# Fitting a minibinder to the helices of an ANTAR domain protein

A single phenylalanine, the only one in the target sequence, sits beside a cluster of acidic residues on a surface rich in alanine, glycine and leucine. It belongs to an ANTAR domain-containing protein from Methylobacterium, here paired with a 90-residue minibinder.

Target: MARTHDDLLDEVDRGIAMGEANSTALTAAIIGLTGAGCDATEFETALRDTRNALATLRRQRWAIPARATKP

Starting binder: DNDDDDDYDDIILIIIIIALLIIIPQQLPFYFFVAQLTGEDPRRAYERAVRLTDKLEEVLESIEDPEAREALRRPVEELKEEIKEAEEEL

Computed backbone of the complex, before any changes:
């Protein structure tokens, strides 16, 4: 069982996909809540945090290819 | 039409609640995964999920149609219990 670059890449890619789906859904919810006159502040904070987590995952995703070029 | 005002707002809120019932529980595994990679404290993800769920309950109470509000109450309460139980795993 190879728990190597490919396994880590798959996990990070799944995390990025999950974060992107969450970001899209939060954005739609914020727009809908705001349009309905509801307070969306907590969801806006969650969206910001989701985007920060995505930036972290994407940074790690890039590091994997860069490491392969440094041996 | 007059029906559009009440039904339209309730319909939008119902759709948002259903979407959030799916998304809020995904916040935990997403942030736990990120915390595992970065060494960050996963308790912040738990606390955010609690706040989002409390806010979801407030949105539920904004629904004017009492039948729709009561139909969605049980899934929202079940989500609250799932989030509370997740704290025991921290």

All structures and binding outcomes here are computed, not measured. Each candidate mutates the best binder so far, called the reference, and replaces it only if predicted to bind better.

## The first helix and its neighbours

Leu13Val shortens a binder side chain that only grazes target Leu33, Ala36 and Cys38. Predicted binding is essentially unchanged. Valine just brushes target Ala36, suggesting there was little packing to lose.

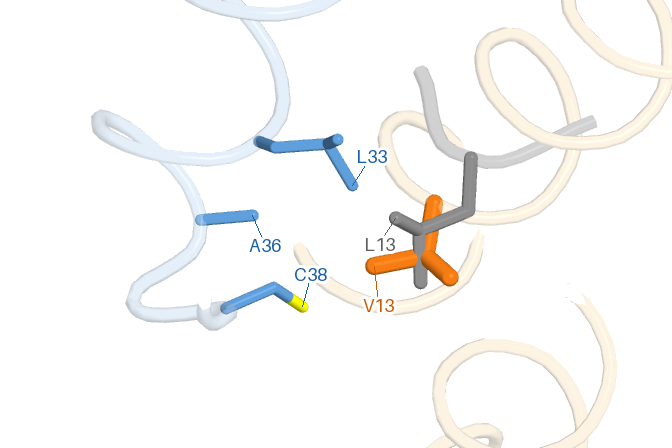
Leu13Val near target Leu33, Ala36 and Cys38, with the old side chain gray, the new one orange and target residues blue. The close-ups each come from a single predicted structure, whose polar contacts are dashed; the text follows the consensus of the predictions, so the two can differ.

Next comes Leu13Tyr + Ile16Leu + Gln27Ala + Phe33Gly. Binder Leu13 and Gln27 make only glancing contacts, Ile16 rests on target Gly32 and Leu33, and binder Phe33 covers target Glu11, Val12, Gly15 and Leu57. This candidate is modelled to engage about as tightly as the reference.

Gly33 loses the ring's contacts, but Tyr13 reaches target Ala36, Leu16 keeps its predecessor's partners, and binder Leu37 picks up target Glu11. Gains may offset losses.

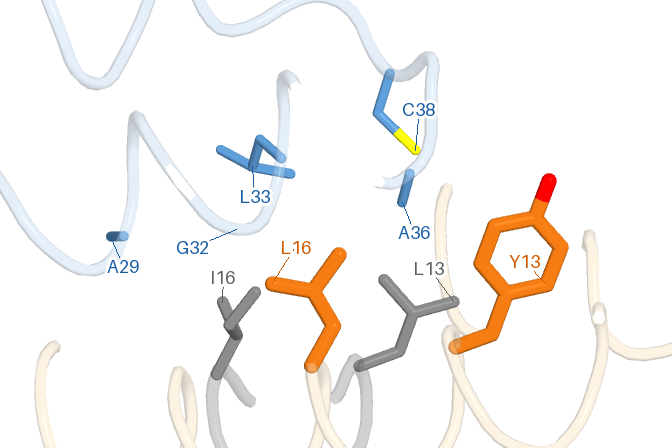
Ile16Leu and Leu13Tyr beside target Gly32, Leu33 and Ala36.

Thr38His + Arg48His replaces a threonine at the fringe of target Thr56 and Gln60, and an arginine that touches target Ala46 and forms a salt bridge with Asp49. The predicted result is a loss of binding. His38 settles against target Thr56, but His48 hardly reaches the target. Shorter and mostly uncharged, histidine is probably a poor substitute in that salt bridge.

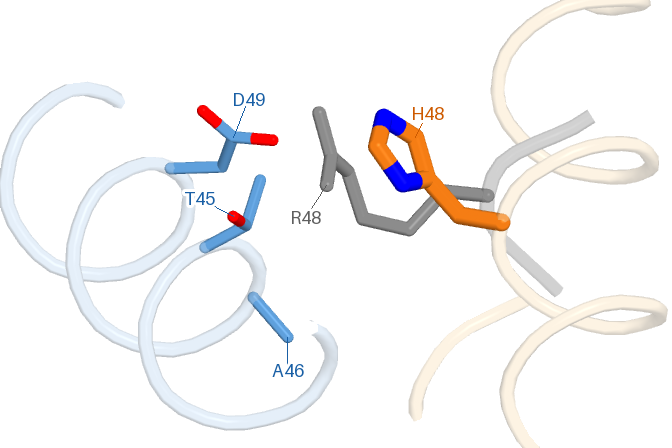
Arg48His near target Thr45, Ala46 and Asp49.

Lys55Ala removes a lysine that pairs with target Asp39 and leans on Glu42 and the lone phenylalanine, Phe43. In the prediction it performs like the reference. Alanine still touches the latter two, so this salt bridge appears dispensable.

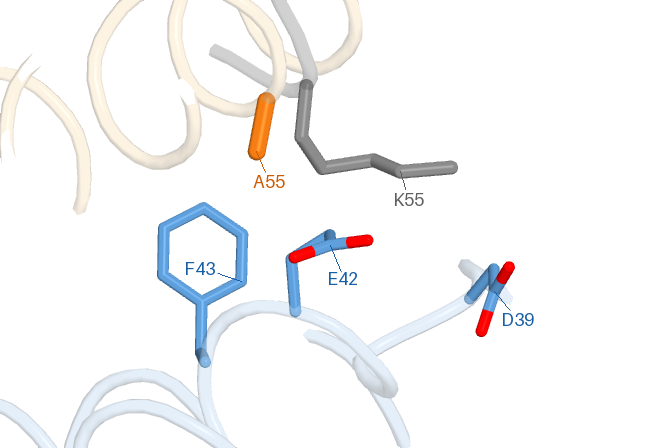
Lys55Ala beside target Asp39, Glu42 and Phe43.

Ile23Gln + Phe33Leu + Ser62Asp changes an isoleucine lying on target Asn22 and Ala25, the ring over target Glu11 and Val12, and a serine without a steady partner. Binding will likely be preserved. On the target, Gln23 keeps only Ala25 and the new leucine only Glu11. Fresh contacts may compensate, from Asp62 to target Cys38 and from binder Leu37 to target Val12.

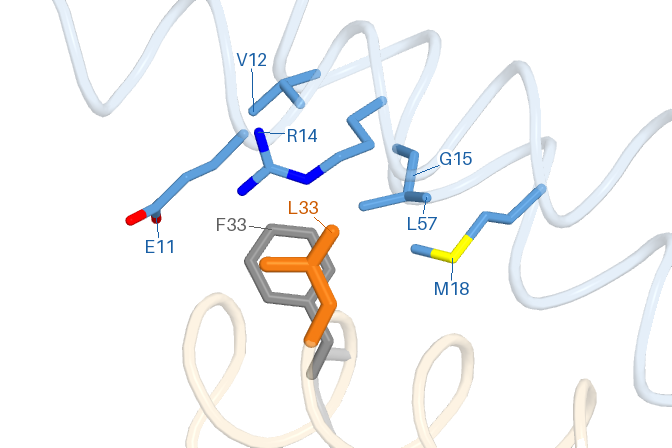
Phe33Leu among target Glu11, Val12, Gly15 and Leu57.

## Along the alanine-rich face

The starting binder is still the reference for Ile16Leu + Ala19Leu. Its Ile16 sits on target Gly32 and Leu33, while its Ala19 makes no lasting contact. Predicted binding improves, and both mutations carry forward.

Leu16 keeps the same partners and Leu19 reaches target Ala28, although binder Lys55 loses its salt bridge. A longer hydrophobic side chain plausibly closes the gap to a small alanine, but neither mutation is tested alone.

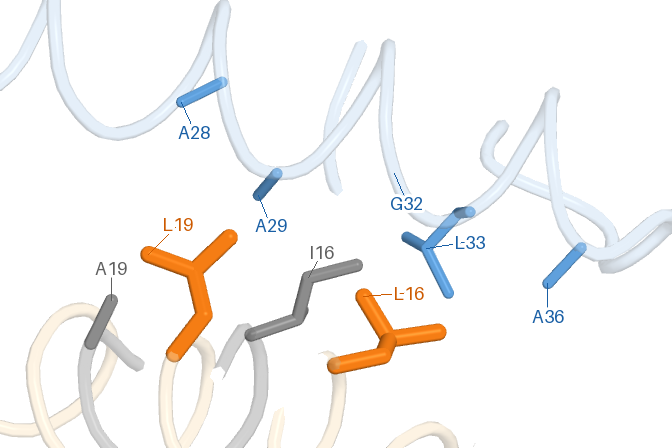
Ile16Leu and Ala19Leu along target Ala28, Ala29, Gly32 and Leu33.

In Asp9Tyr + Ile23Val + Phe30Leu + Tyr31Met, only the aspartate lacks a steady contact beforehand. The isoleucine now touches target Ala25 and Ala29, the phenylalanine spans target Met18, Gly19, Thr50, Ala53 and Leu57, and the tyrosine hydrogen-bonds to target Thr50 and the Ala46 backbone. This binder is modelled to engage more tightly and becomes the reference.

Tyr9 skims target Ala36, Leu30 keeps target Met18 and Gly19, and Met31 lies on target Asp49 and Ala53. New hydrogen bonds join the binder's Val23 backbone and Gln26 to target Asn22, and binder Gln27 to target Thr50. The gain may come from the helix reseating as a whole.

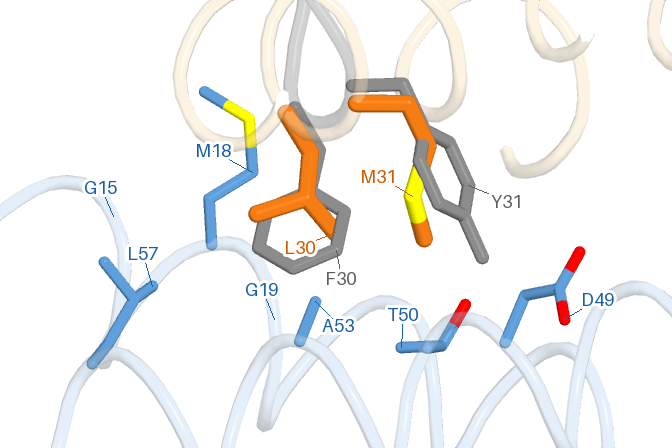
Phe30Leu and Tyr31Met facing target Met18, Gly19, Asp49, Thr50 and Ala53.

Leu19Val + Val23Phe shrinks the leucine covering target Ala25, Ala28 and Ala29, and enlarges the valine on target Ala25 and Leu26. No real change in binding is predicted, so neither is kept. Val19 retains only target Ala25, while Phe23 spreads over target Ala21, Asn22 and Ala25. Packing seems merely redistributed.

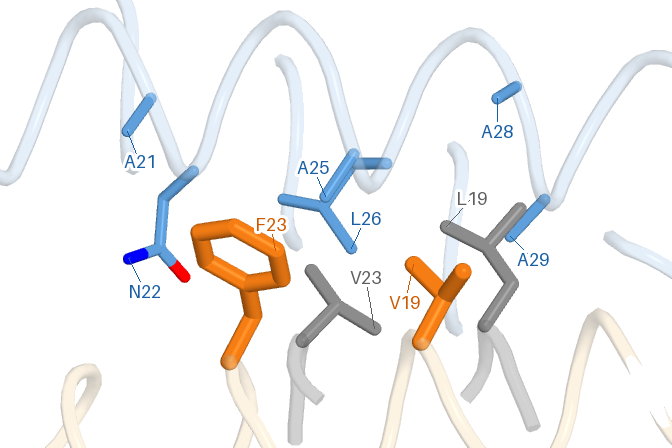
Val23Phe and Leu19Val along target Ala21, Asn22, Ala25 and Ala28.

## The acidic patch and the opposite end

Phe33Thr + Arg51Trp + Leu52Phe alters the ring on target Glu11, Val12 and Leu57, an arginine salt-bridged to target Glu42, and a leucine nestled against target Glu42, Phe43 and Ala46. In the prediction it falls far below the reference. The binder cannot be placed reliably, so no new contacts explain the result. Crowding by two large rings is one possibility.

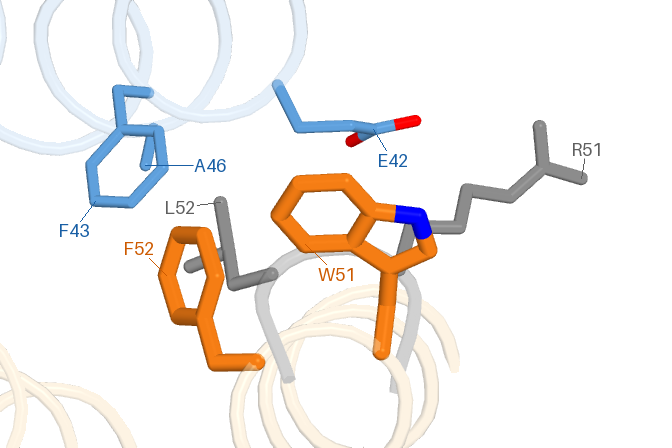
Leu52Phe and Arg51Trp with target Glu42, Phe43 and Ala46.

Gln26His + Lys55Tyr replaces a glutamine hydrogen-bonded to target Asn22 and a lysine resting on target Phe43. Engagement is expected to be severely impaired. His26 trades its hydrogen bond for contact with target Met18, Tyr55 bonds to the backbone of target Asp39, and binder Leu16, Leu19 and Ile24 each lose some packing. Since alanine was tolerated at 55, the lost hydrogen bond or the tyrosine's bulk seems a likelier cause than the missing charge.

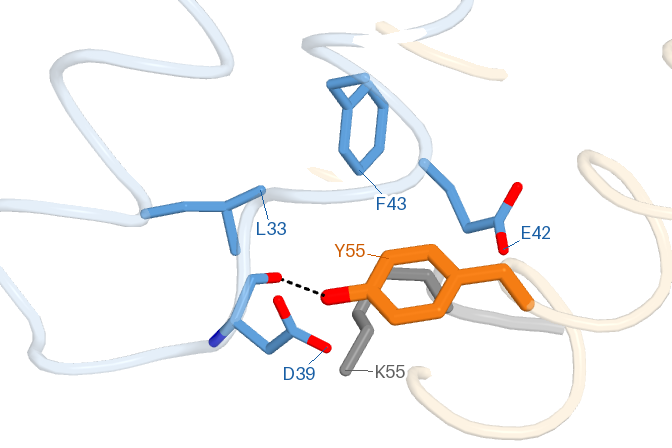
Lys55Tyr beside target Leu33, Asp39, Glu42 and Phe43.

Phe33Ala, on its own, removes the ring from target Glu11, Val12 and Leu57. Predicted binding deteriorates. Alanine makes no steady contact, which suggests the ring's packing matters in this reference. Glycine and leucine were tolerated here earlier, but in a different background and alongside mutations that may have masked the cost.

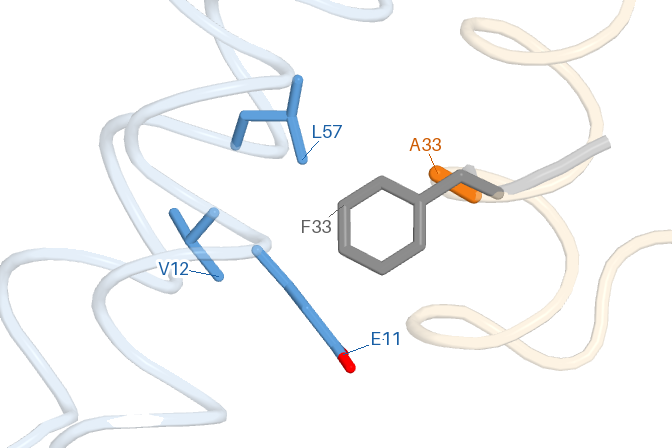
Phe33Ala opposite target Glu11, Val12 and Leu57.

Pro29Arg replaces a first-helix proline that touches target Met18. The binder is modelled to engage more tightly, and the mutation is kept. Arg29 has no steady target partner, so its own contacts do not explain the gain. Proline lacks the backbone hydrogen that helices use for bonding, and removing it may let neighbours settle: binder Gln26 now reaches target Met18, and binder Gln27 bonds to the backbone of target Ala46.

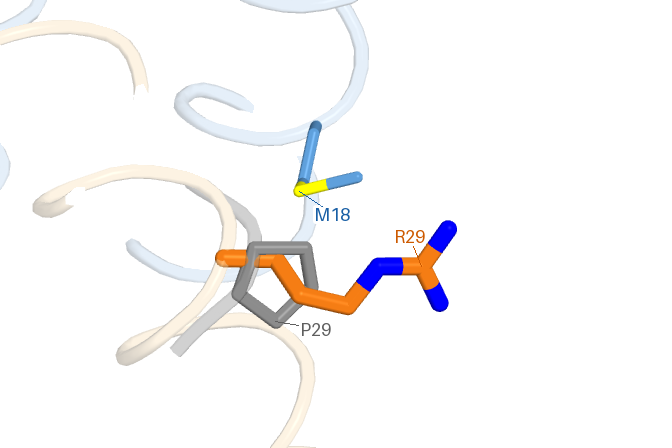
Pro29Arg near target Met18.

Met31Arg + Arg48Tyr changes the methionine on target Asp49 and Ala53, along with the arginine paired with that same aspartate. The predicted result is a large loss of binding. Arg31 takes over the salt bridge but leaves target Ala53, while Tyr48 hydrogen-bonds to the target backbone at Glu42, Thr45 and Ala46. Apparently a salt bridge alone is not enough, and its position or the surrounding packing matters too.

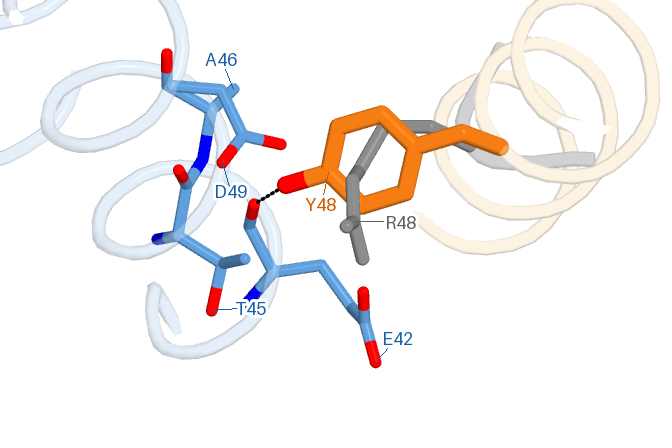
Arg48Tyr against target Glu42, Thr45, Ala46 and Asp49.

## Between the target's helices

Leu20Phe + Phe33His replaces a leucine touching target Phe43 and the ring on target Glu11, Val12 and Leu57. It underperforms the reference in the prediction. Phe20 adds target Ala29 and Leu33, but His33 holds only target Glu11, with a hydrogen bond to its backbone. The lost hydrophobic contacts may be responsible, as with Phe33Ala.

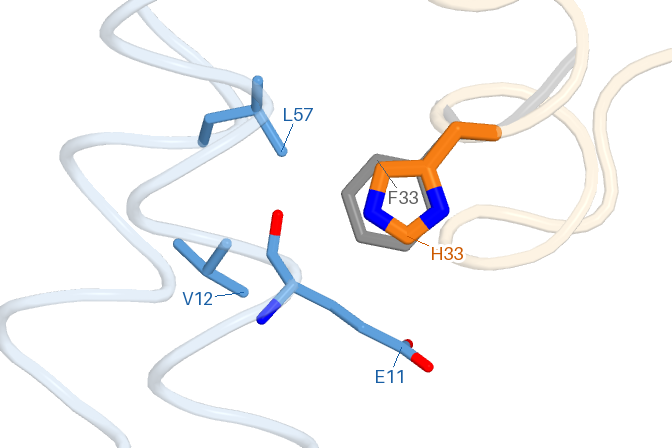
Phe33His beside target Glu11, Val12 and Leu57.

Leu19Tyr + Met31Ser + Lys55Ser + Glu61Asp changes the leucine on target Ala25 and Ala29, the methionine on target Asp49 and Ala53, the lysine at target Asp39, Glu42 and Phe43, and a glutamate with no steady contact. Engagement is expected to be impaired. Tyr19 adds a hydrogen bond to the backbone of target Ala25, but Ser55 keeps only target Phe43, and neither Ser31 nor Asp61 holds the target. The two small serines probably give up too much packing.

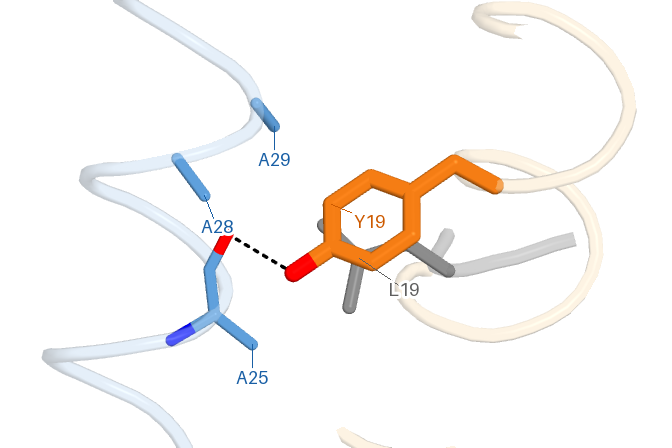
Leu19Tyr over target Ala25, Ala28 and Ala29.

Gln27His + Leu30Phe + Lys84Glu involves a glutamine hydrogen-bonded to target Asn22, Thr50 and the Ala46 backbone, a leucine on target Gly15 and Met18, and a third-helix lysine with no target partner. The candidate outperforms the reference in the prediction and replaces it.

His27 keeps the bonds to target Asn22 and Thr50 while resting against Asn22 and Ala46. The restored Phe30 stretches from target Met18 and Gly19 to Thr50, Ala53, Leu54 and Leu57, and binder Glu84 stays out of contact. Bridging both target helices is a plausible source of the gain, though the ring's share is not isolated.

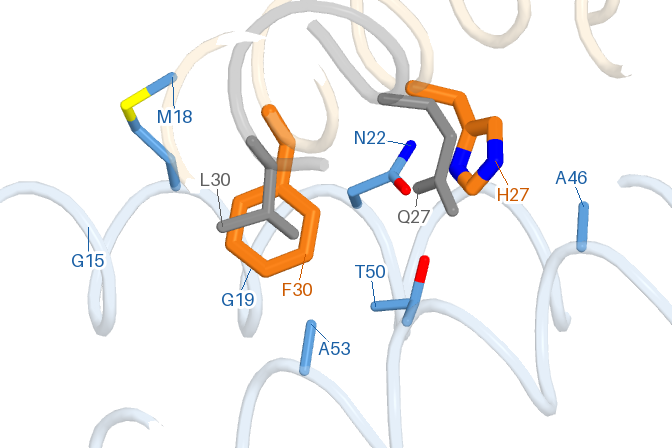
Leu30Phe and Gln27His among target Met18, Gly19, Asn22, Ala46, Thr50 and Ala53.

Leu37Ile reshapes a side chain that only skirts target Leu8, Val12, Leu57 and Gln60. Predicted binding stays about the same, and the reference stands. Isoleucine sits against target Leu57, apparently too small a change at this edge to matter.

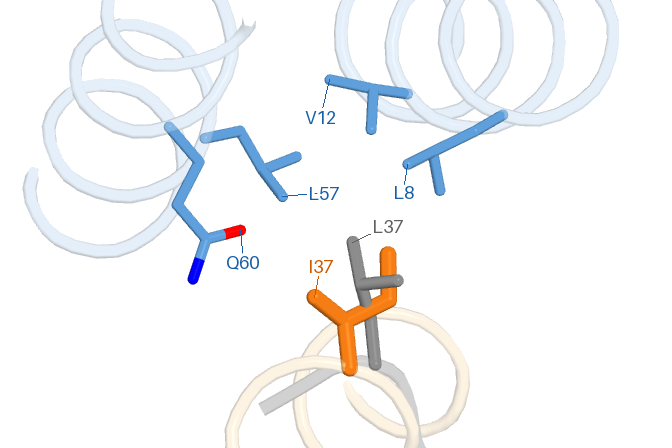
Leu37Ile near target Leu8, Val12, Leu57 and Gln60.

## The whole interface

The best design carries Asp9Tyr + Ile16Leu + Ala19Leu + Ile23Val + Gln27His + Pro29Arg + Tyr31Met + Lys84Glu, with position 30 back at phenylalanine. It is predicted to bind far better than the start, with a confidently modelled interface.

Final binder: DNDDDDDYYDIILIILIILLLIVIPQHLRFMFFVAQLTGEDPRRAYERAVRLTDKLEEVLESIEDPEAREALRRPVEELKEEIEEAEEEL

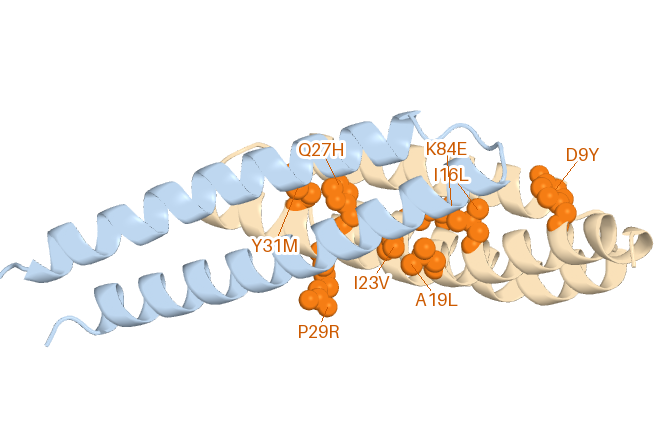
The final complex, with the target pale blue, the binder pale orange and side chains that differ from the start as orange spheres.

The predictions favor a hydrophobic stripe along the binder's first helix. Leu16, Leu19 and Val23 cover the target's small residues from Ala25 to Gly32, while binder Leu20 and Ile24 join Leu52 of the second helix around target Phe43. Farther along, they favor a phenylalanine at binder position 30 spanning both target helices, another at 33, and nonpolar bulk from Met31 and Val34 over target Ala53.

Polar side chains suit two places. Binder positions 26 and 27 supply hydrogen bonds to target Asn22 and Thr50, and binder Arg48 and Arg51 pair with the target's Asp49 and Glu42. The charge at binder position 55 looks optional.

On the binder, the predictions argue against proline at 29 and alanine at 33. Less certainly, because these mutations came in groups, they also discourage replacing Arg48 or Gln26, putting serine or arginine at 31, and crowding positions 51, 52 and 55 with aromatic rings.